# Editing a minibinder against a DUF569 domain-containing protein

The target is a DUF569 domain-containing protein from rosids, and the sequence here may be a single domain of it.

Target sequence: MEFFHKAKAVRLRSHHDKYLLADDDEESVLQDRNGSSKSAKWWVEPVPGSDSIIRLKSSYGKYLTASNHPFLLGMTGRKVLQTLPRRLDSSVEWEPVREGTQIKLRTRYGNFLRANGGLPQTL

The binder starts as this 79-residue miniprotein: GEEEQEEEILREFLKELALRIKSAESMGYEVKSAEWEFFPAYDEDIGEDVFVIRAKLTAKDKNGNIFDNGMTFYFPRKQ

Computed backbone of the complex, before any changes:
């Protein structure tokens, strides 16, 4: 979806009236109703060679990351964090896709960003 | 120029909104409203003048549940 490539930044509000937020610990990502702060603003970086794939950078300069760490309470879910890796790889690459009433963020492996109890994870 | 940039951004947004409505309807949702605002602003976090699009799509599933999804986009304004 090429429209995101033209944006400088975005705010992402779910149907639960919560925004994707970068926590001020500069490591965690969460969802919260307070969407007016800079923590809910994500800077968009297009990925070269793709019409649709982007990186999302927090106000702390760290990227929305699909980690390989299992969510402690969920056996299939993986934690979503903000990180600043030495090399930007596929773990910080997201594809916006239209599904139902939502635009969802898909990883390079086909998993989707979801909220579970306010804790972002990929499944 | 700025006027051409503004028109292009708005045209692309409206195309994307139409595709999102079509996607929702194809999956069985009843779209109740699609609200949007488009305005210039200075953004303190970005430190630049921007065009802002604030959008909300409201839809109802077959069970009567209401879903509100929203996004805010910030586009650079070139001088």
């Amino acid at each position: 979806m090429e429209f995101f490539h033209k944006a400088k930044a975005v705010r992402l509000r779910s149907h639960h009236d919560k925004y994707l937020l970068a926590d001020d610990d500069e490591e965690s990502v969460l969802q919260d109703r307070n969407g007016s702060s800079k923590s809910a603003k994500w800077w968009v970086e297009p990925v070269p060679g793709s019409d649709s794939i982007i990186r999302l950078k927090s106000s702390y300069g760290k990227y929305l990351t699909a980690s390989n760490h299992p969510f402690l309470l969920g056996m299939t879910g993986r934690k979503v964090l903000q990180t600043l890796p030495r090399r930007l790889d596929s773990s910080v690459e997201w594809e916006p896709v239209r599904e139902g009433t939502q635009i969802k963020l898909r990883t390079r492996y086909g998993n989707f960003l979801r909220a579970n109890g306010g804790l972002p994870q990929t499944l | 120029g700025e006027e051409e940039q503004e028109e292009e951004i708005l045209r692309e947004f409206l195309k994307e909104l139409a595709l999102r409505i079509k996607s929702a309807e194809s999956m069985g949702y009843e779209v109740k409203s699609a609200e949007w605002e488009f305005f210039p602003a200075y953004d303190e976090d970005i430190g630049e003048d921007v065009f802002v699009i604030r959008a909300k799509l409201t839809a109802k599933d077959k069970n009567g549940n209401i879903f509100d999804n929203g996004m805010t986009f910030y586009f650079p304004r070139k001088q």

The site centres on the target's strand from Lys8 to His15. Beside it lies a hydrophobic patch of Phe3, Phe4, Val10, Leu12 and Ile103. Lys38, Lys41 and Trp43 form one flank, and the stretch from Arg98 to Gln102 forms the other.

The binder's third strand pairs with that target strand through backbone hydrogen bonds. Its helix reaches from target Phe3 to Thr101, and an acidic loop faces the lysines. All effects on binding are estimated from computed structures, and neither the structures nor the outcomes have been measured. Each candidate is compared with the template, meaning the best design so far.

## Candidate 1: K22A

K22A is predicted to be tolerated, with essentially no change, and the template stays as it is. Neither lysine nor alanine at this helix position makes lasting contact with the target, which fits the neutral result.

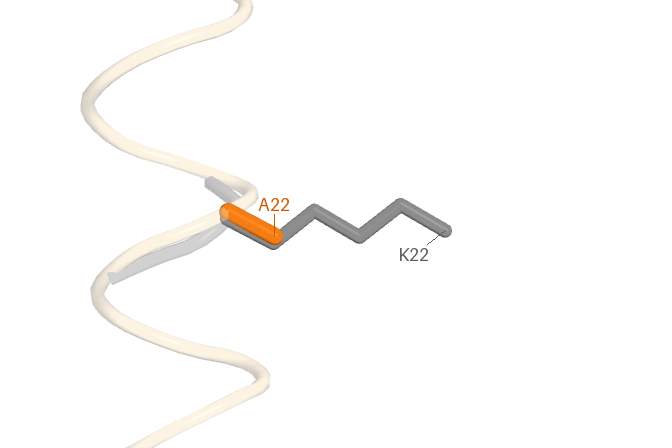
K22A, with the old side chain gray and the new one orange; target residues, blue in close-ups, are too distant to appear here. In every panel, a dashed line is a polar contact in that particular model; the text goes by what most predictions agree on, which may be fewer bonds.

## Candidate 2: D43R and Y74N

The calculation strongly disfavors D43R with Y74N. In the template, first-strand Asp43 forms a salt bridge with target Lys41, while third-strand Tyr74 lies against target Ala9, Arg11 and Lys41. The candidate cannot be placed reliably on the target, so its contacts are unknown. Both charge repulsion and loss of the ring are plausible causes.

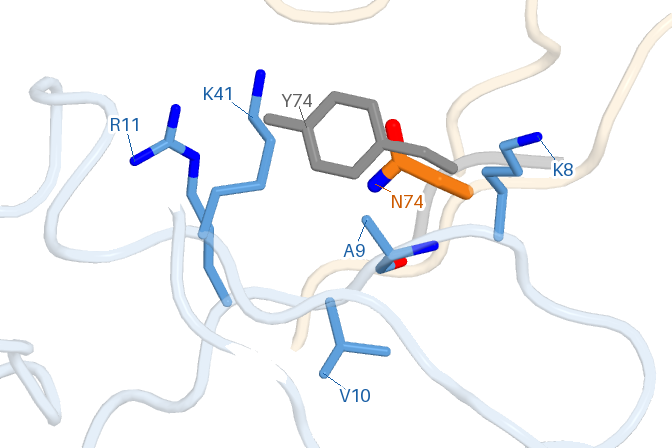
Y74N laid onto the template's pose, with target Lys8, Ala9, Val10, Arg11 and Lys41.

## Candidate 3: Y29N and D43T

With Y29N and D43T, the modelled interaction gets weaker. Binder Tyr29, in a loop, rests on target Gly100 and Thr101, whereas asparagine holds no steady contact. Binder Thr43 only grazes target Lys41, giving up the salt bridge. New helix contacts with target Arg98 and Gly100 apparently do not compensate, and either edit could be responsible.

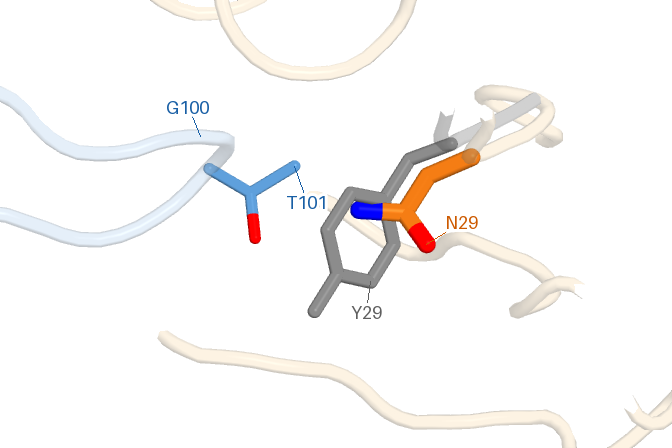
Y29N beside target Gly100 and Thr101.

## Candidate 4: L19H

L19H is predicted to be damaging. Leucine at this helix position leans on target Arg98, and histidine keeps that contact while adding a hydrogen bond. The contacts do not explain the decline, but they show that an extra hydrogen bond need not improve a design.

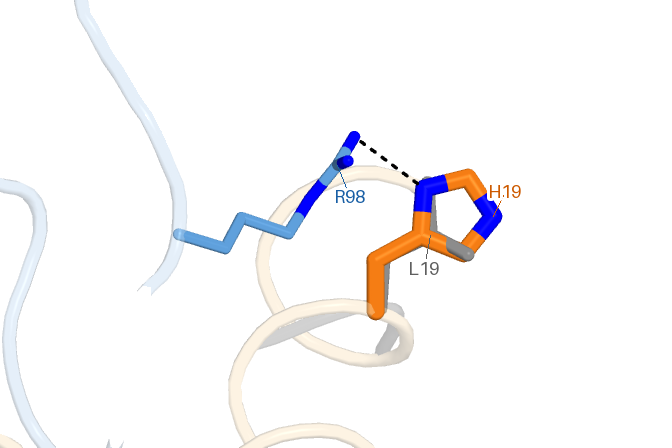
L19H next to target Arg98.

## Candidate 5: E8R and D45A

Together, E8R and D45A are predicted to be severely damaging. The template's helix residue Glu8 pairs with target Lys6, and its loop residue Asp45 pairs with target Lys41 while touching Lys38 and Trp43. No dependable pose emerges for the candidate. Removing two acids and adding a base probably suits this lysine-rich surface poorly.

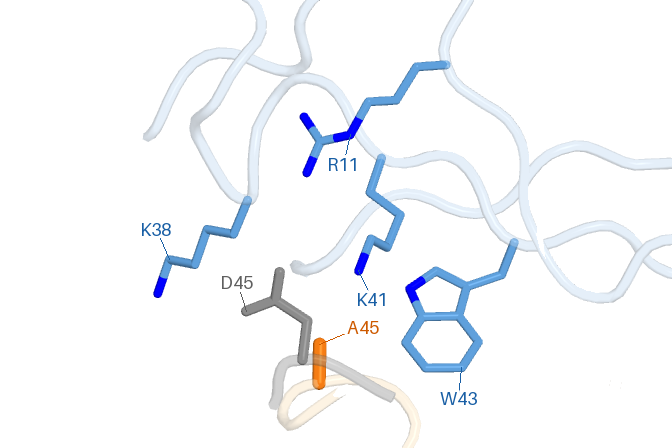
D45A with target Arg11, Lys38, Lys41 and Trp43.

## Candidate 6: A59L and Y74G

The modelled interaction gets much weaker with A59L and Y74G. Binder position 59, on the second strand, touches target Thr101 either way. Binder Gly74 retains the backbone hydrogen bonds to target Lys8 and Ala9, but loses the tyrosine's packing and its hydrogen bond to Arg11. That loss is a likely cause, although contacts around target Gly100 and Thr101 also shift, so the leucine may contribute.

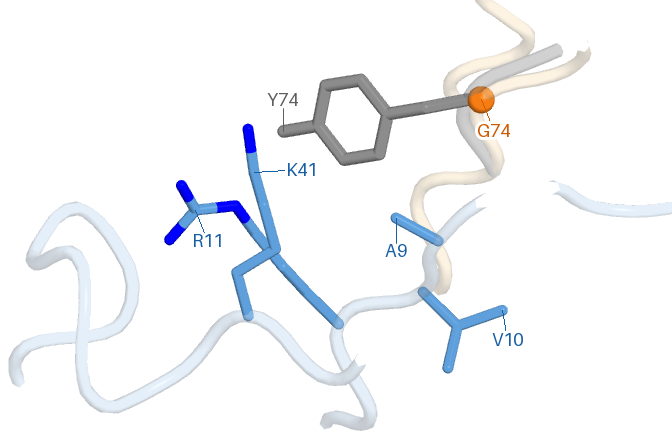
Y74G facing target Ala9, Val10, Arg11 and Lys41.

## Candidate 7: M71V and F75L

M71V with F75L is predicted to be advantageous, and this candidate becomes the template. Both edits sit on the third strand. Binder Val71 keeps methionine's contacts with target Phe4, Leu12 and Ile103 and adds Val10. Binder Leu75 meets target Phe3, Lys6 and Ala7, as phenylalanine does.

Valine's branched side chain favors strand geometry, which may help here. Contacts elsewhere are both gained and lost, however, and neither edit can be credited alone.

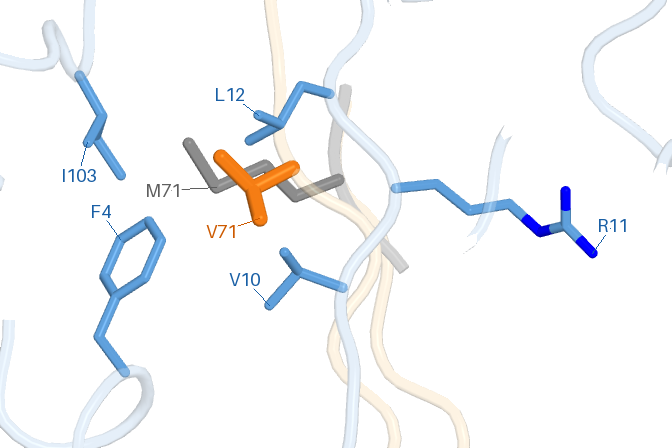
M71V among target Phe4, Val10, Arg11, Leu12 and Ile103.

## Candidate 8: V31H and F73Y

The pair V31H and F73Y is disfavored by the calculation. Binder position 31, on the first strand, has no persistent target contact before or after. Binder Tyr73 covers target Phe3, Phe4 and Val10 just as phenylalanine does. Burying a hydroxyl in that greasy patch may be costly, or histidine may disturb the binder's fold; the contacts do not settle it.

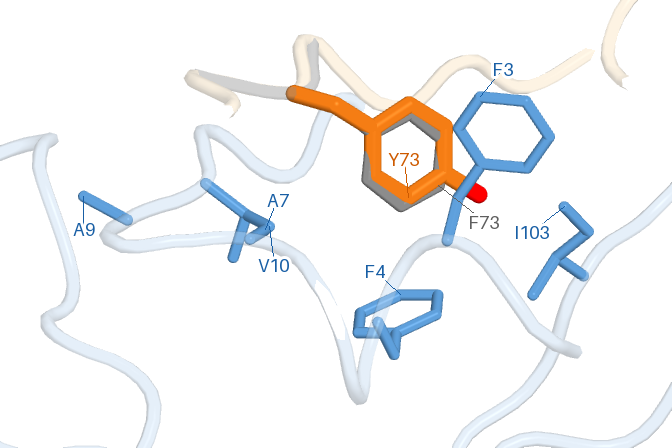
F73Y with target residues including Phe3, Phe4 and Val10.

## Candidate 9: G47D

G47D leaves the modelled interaction about the same and is not carried forward. Neither residue at this second-strand position engages the target, so the added negative charge appears to find no partner.

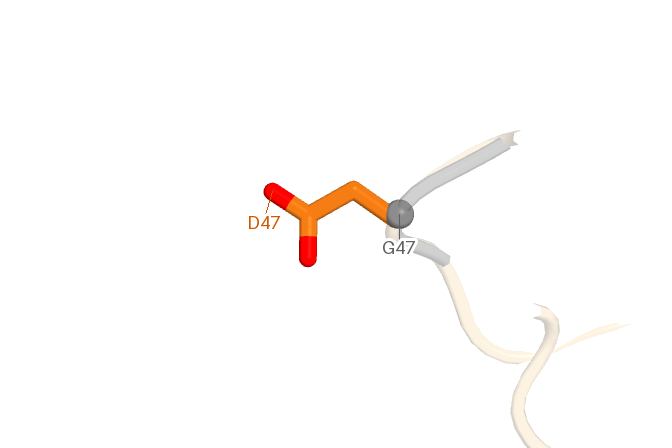
G47D, with no target residue near enough to draw.

## Candidate 10: I46F

I46F makes the modelled interaction weaker. The template's loop isoleucine sits against target Lys8 and Trp43, and phenylalanine keeps both while also reaching Ala9. No lost contact accounts for the result, though the larger ring might fit the loop less comfortably.

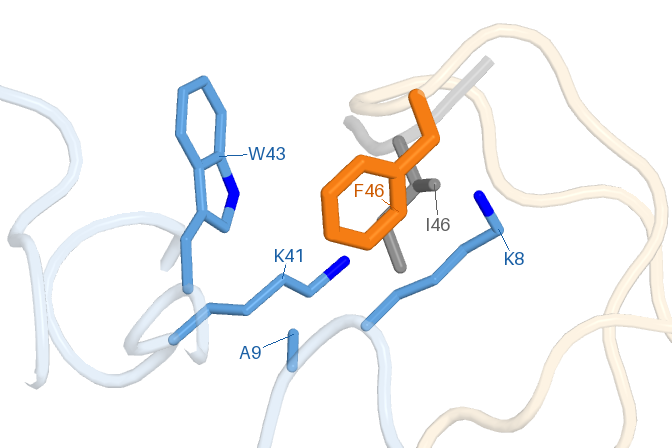
I46F near target Lys8, Ala9, Lys41 and Trp43.

## Candidate 11: R20M and A41G

The calculation favors R20M with A41G, and both enter the template. On the binder's helix, Arg20 touches target Arg98 and Ile103 and hydrogen-bonds to the Thr101 backbone. Methionine gives up that bond but lies against target Arg98, Thr101, Gln102 and Ile103.

A flexible, neutral chain plausibly fits this surface while avoiding a positive charge beside target Arg98. Binder position 41, on the first strand, makes no regular target contact either way, but an indirect contribution remains possible.

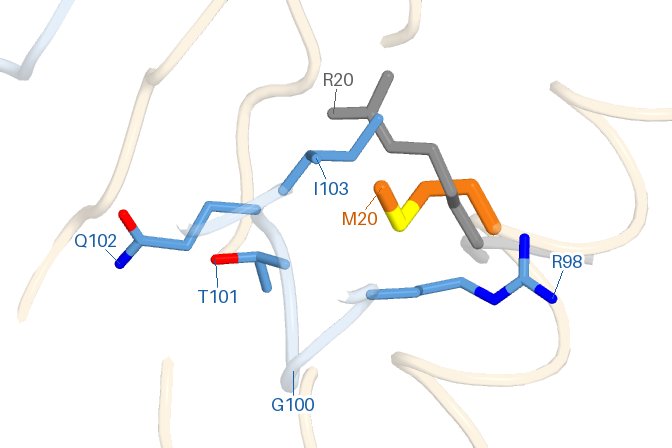
R20M with target Arg98, Gly100, Thr101, Gln102 and Ile103.

## Candidate 12: Y74M

Y74M is predicted to be highly damaging. Methionine preserves the backbone pairing and the contacts with target Ala9 and Lys41, and it adds Val10. What disappears is tyrosine's packing and hydrogen bond with target Arg11. Because this edit stands alone, it is the clearest sign that the tyrosine matters, probably by offering the arginine both a flat ring and a polar partner.

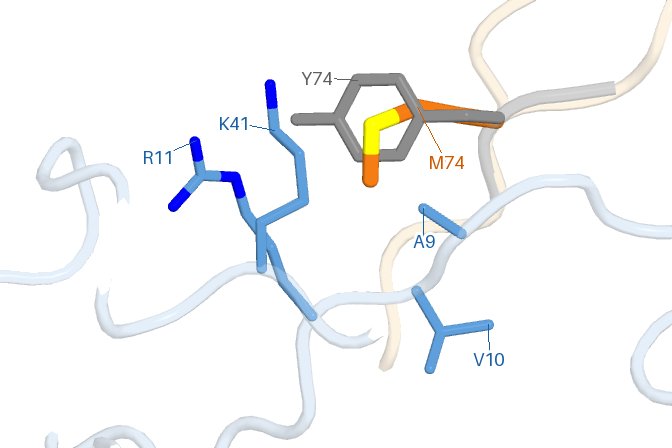
Y74M beside target Ala9, Val10, Arg11 and Lys41.

## Candidate 13: A24Q and D68G

Combining A24Q and D68G makes the modelled interaction far weaker. On the helix, binder Gln24 retains contact with target Thr101 and also rests on Gly100. On the third strand, binder Asp68 has a salt bridge and a backbone hydrogen bond to target Arg13, and glycine loses both, merely brushing nearby residues. Lost charge pairing and a floppier strand could explain this, though the glutamine may share the blame.

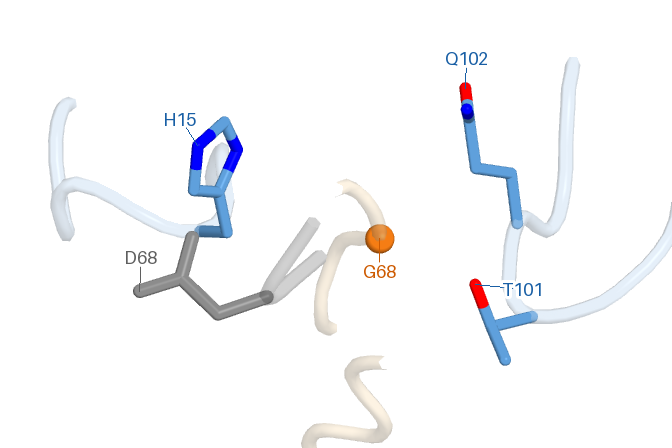
D68G, with the old binder laid onto the new pose, near target His15, Thr101 and Gln102.

## Candidate 14: R54K

With R54K the modelled interaction gets stronger, so the edit joins the template. Neither side chain at this second-strand position stays in contact with the target. Elsewhere, binder Glu12, Glu16 and Met27 gain contacts with target Lys6, Met1 and Glu99 respectively, and binder Glu12 no longer sits near the like-charged target Glu2. Other contacts vanish, and the benefit has no direct explanation at the edited site.

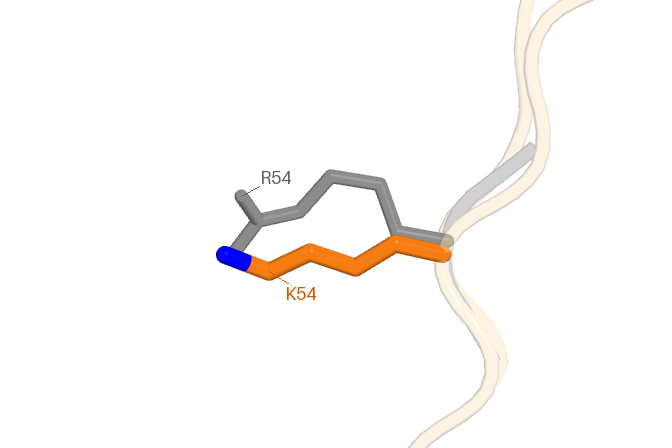
R54K, with no target residue close enough to show.

## Candidate 15: L19G and N69L

L19G with N69L is heavily disfavored by the calculation. Binder Gly19 hardly reaches target Arg98, and glycine also tends to destabilize helices. On the third strand, binder Leu69 keeps contact with target Gln102 and adds Ile103, but cannot make asparagine's hydrogen bond to Thr101. Binder Met20 also loses target Thr101 and Gln102, suggesting that this whole flank loosens.

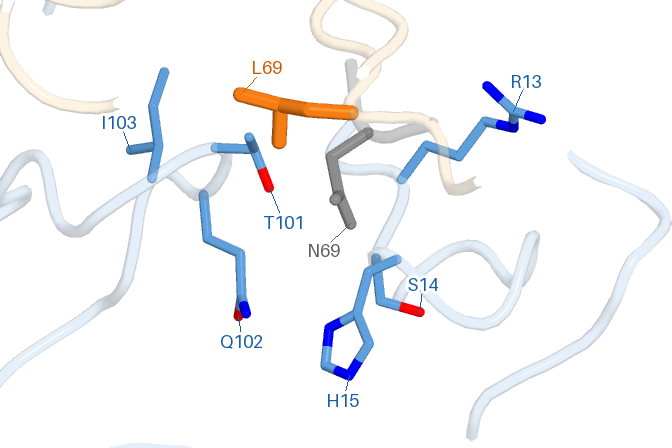
N69L amid target Arg13, Ser14, His15, Thr101, Gln102 and Ile103.

## Candidate 16: L57I

L57I is predicted to be tolerated but brings no clear gain, so the template keeps leucine. That second-strand leucine touches target Thr101, while isoleucine does not do so consistently. The contact therefore seems to contribute little.

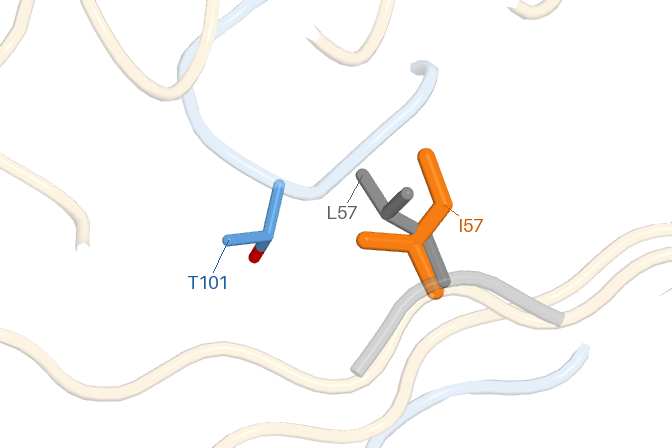
L57I near target Thr101.

## Candidate 17: D68E and Y74R

D68E plus Y74R is predicted to be very damaging. The template's Asp68 and Tyr74 hold target Arg13 and Arg11 respectively, but the candidate's placement is too uncertain to assign new contacts. An arginine facing target Arg11 and Lys41 would probably be repelled. Glutamate preserves the negative charge, and the effect of its extra length cannot be separated out.

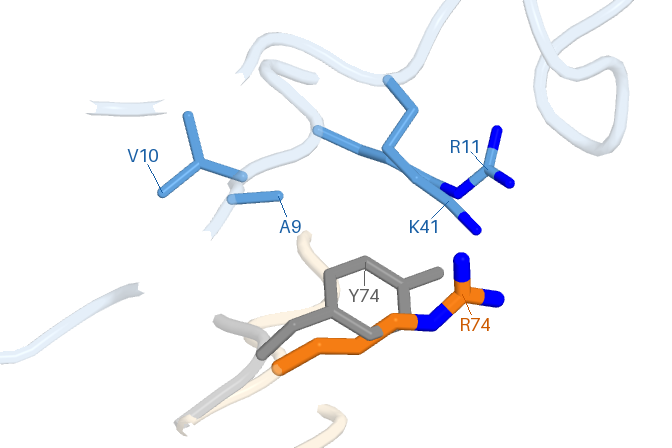
Y74R superimposed on the template's pose, with target Ala9, Val10, Arg11 and Lys41.

## Candidate 18: M20K and F67H

M20K and F67H weaken the modelled interaction greatly. Binder Lys20 still meets target Arg98 and Ile103 but loses Thr101 and Gln102. Like the earlier arginine, it puts a positive charge beside target Arg98. On the third strand, binder His67 trades phenylalanine's packing against target His15 and Thr101 for a hydrogen bond to Gln102. Reduced nonpolar contact at either position may be the cause.

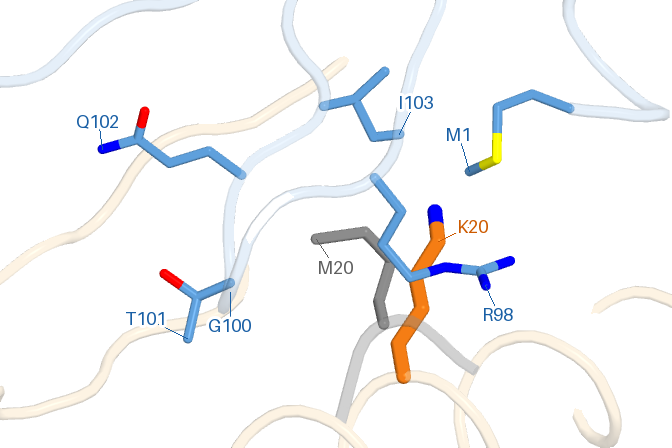
M20K with target Met1, Arg98, Gly100, Thr101, Gln102 and Ile103.

## The resulting design and what the target wants

The best design is candidate 14, which carries R20M, A41G, R54K, M71V and F75L. Its interface is confidently modelled, and its predicted interaction is much stronger than the starting design's.

Final sequence: GEEEQEEEILREFLKELALMIKSAESMGYEVKSAEWEFFPGYDEDIGEDVFVIKAKLTAKDKNGNIFDNGVTFYLPRKQ

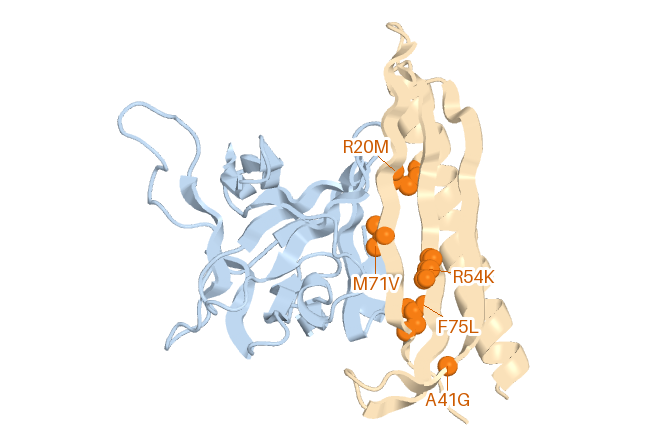
The final complex, with the target pale blue, the binder pale orange and side chains that differ from the start as orange spheres.

The predictions favor a binder strand that pairs with target Lys8 to Arg13 through the backbones of Gly70, Thr72 and Tyr74. Backbone pairing alone appears insufficient, since every candidate replacing Tyr74 fares far worse, even when those bonds survive. On the same strand, the favored design presents nonpolar Val71, Phe73 and Leu75 to the hydrophobic patch, acidic Asp68 to target Arg13, and aromatic Phe67 and polar Asn69 to target Thr101.

On the lysine-rich flank, the predictions favor acids at binder positions 43 and 45, and isoleucine over phenylalanine at 46. On the other flank, they favor uncharged packing from binder Leu19, Met20 and Tyr29. Of these preferences, only those at 19, 46 and 74 rest on isolated edits.

The calculation argues against placing positive charges opposite the target's lysines and arginines, cutting contacting side chains down to glycine, and making nonpolar contacts more polar. An added contact or hydrogen bond is not by itself a reason to expect stronger binding.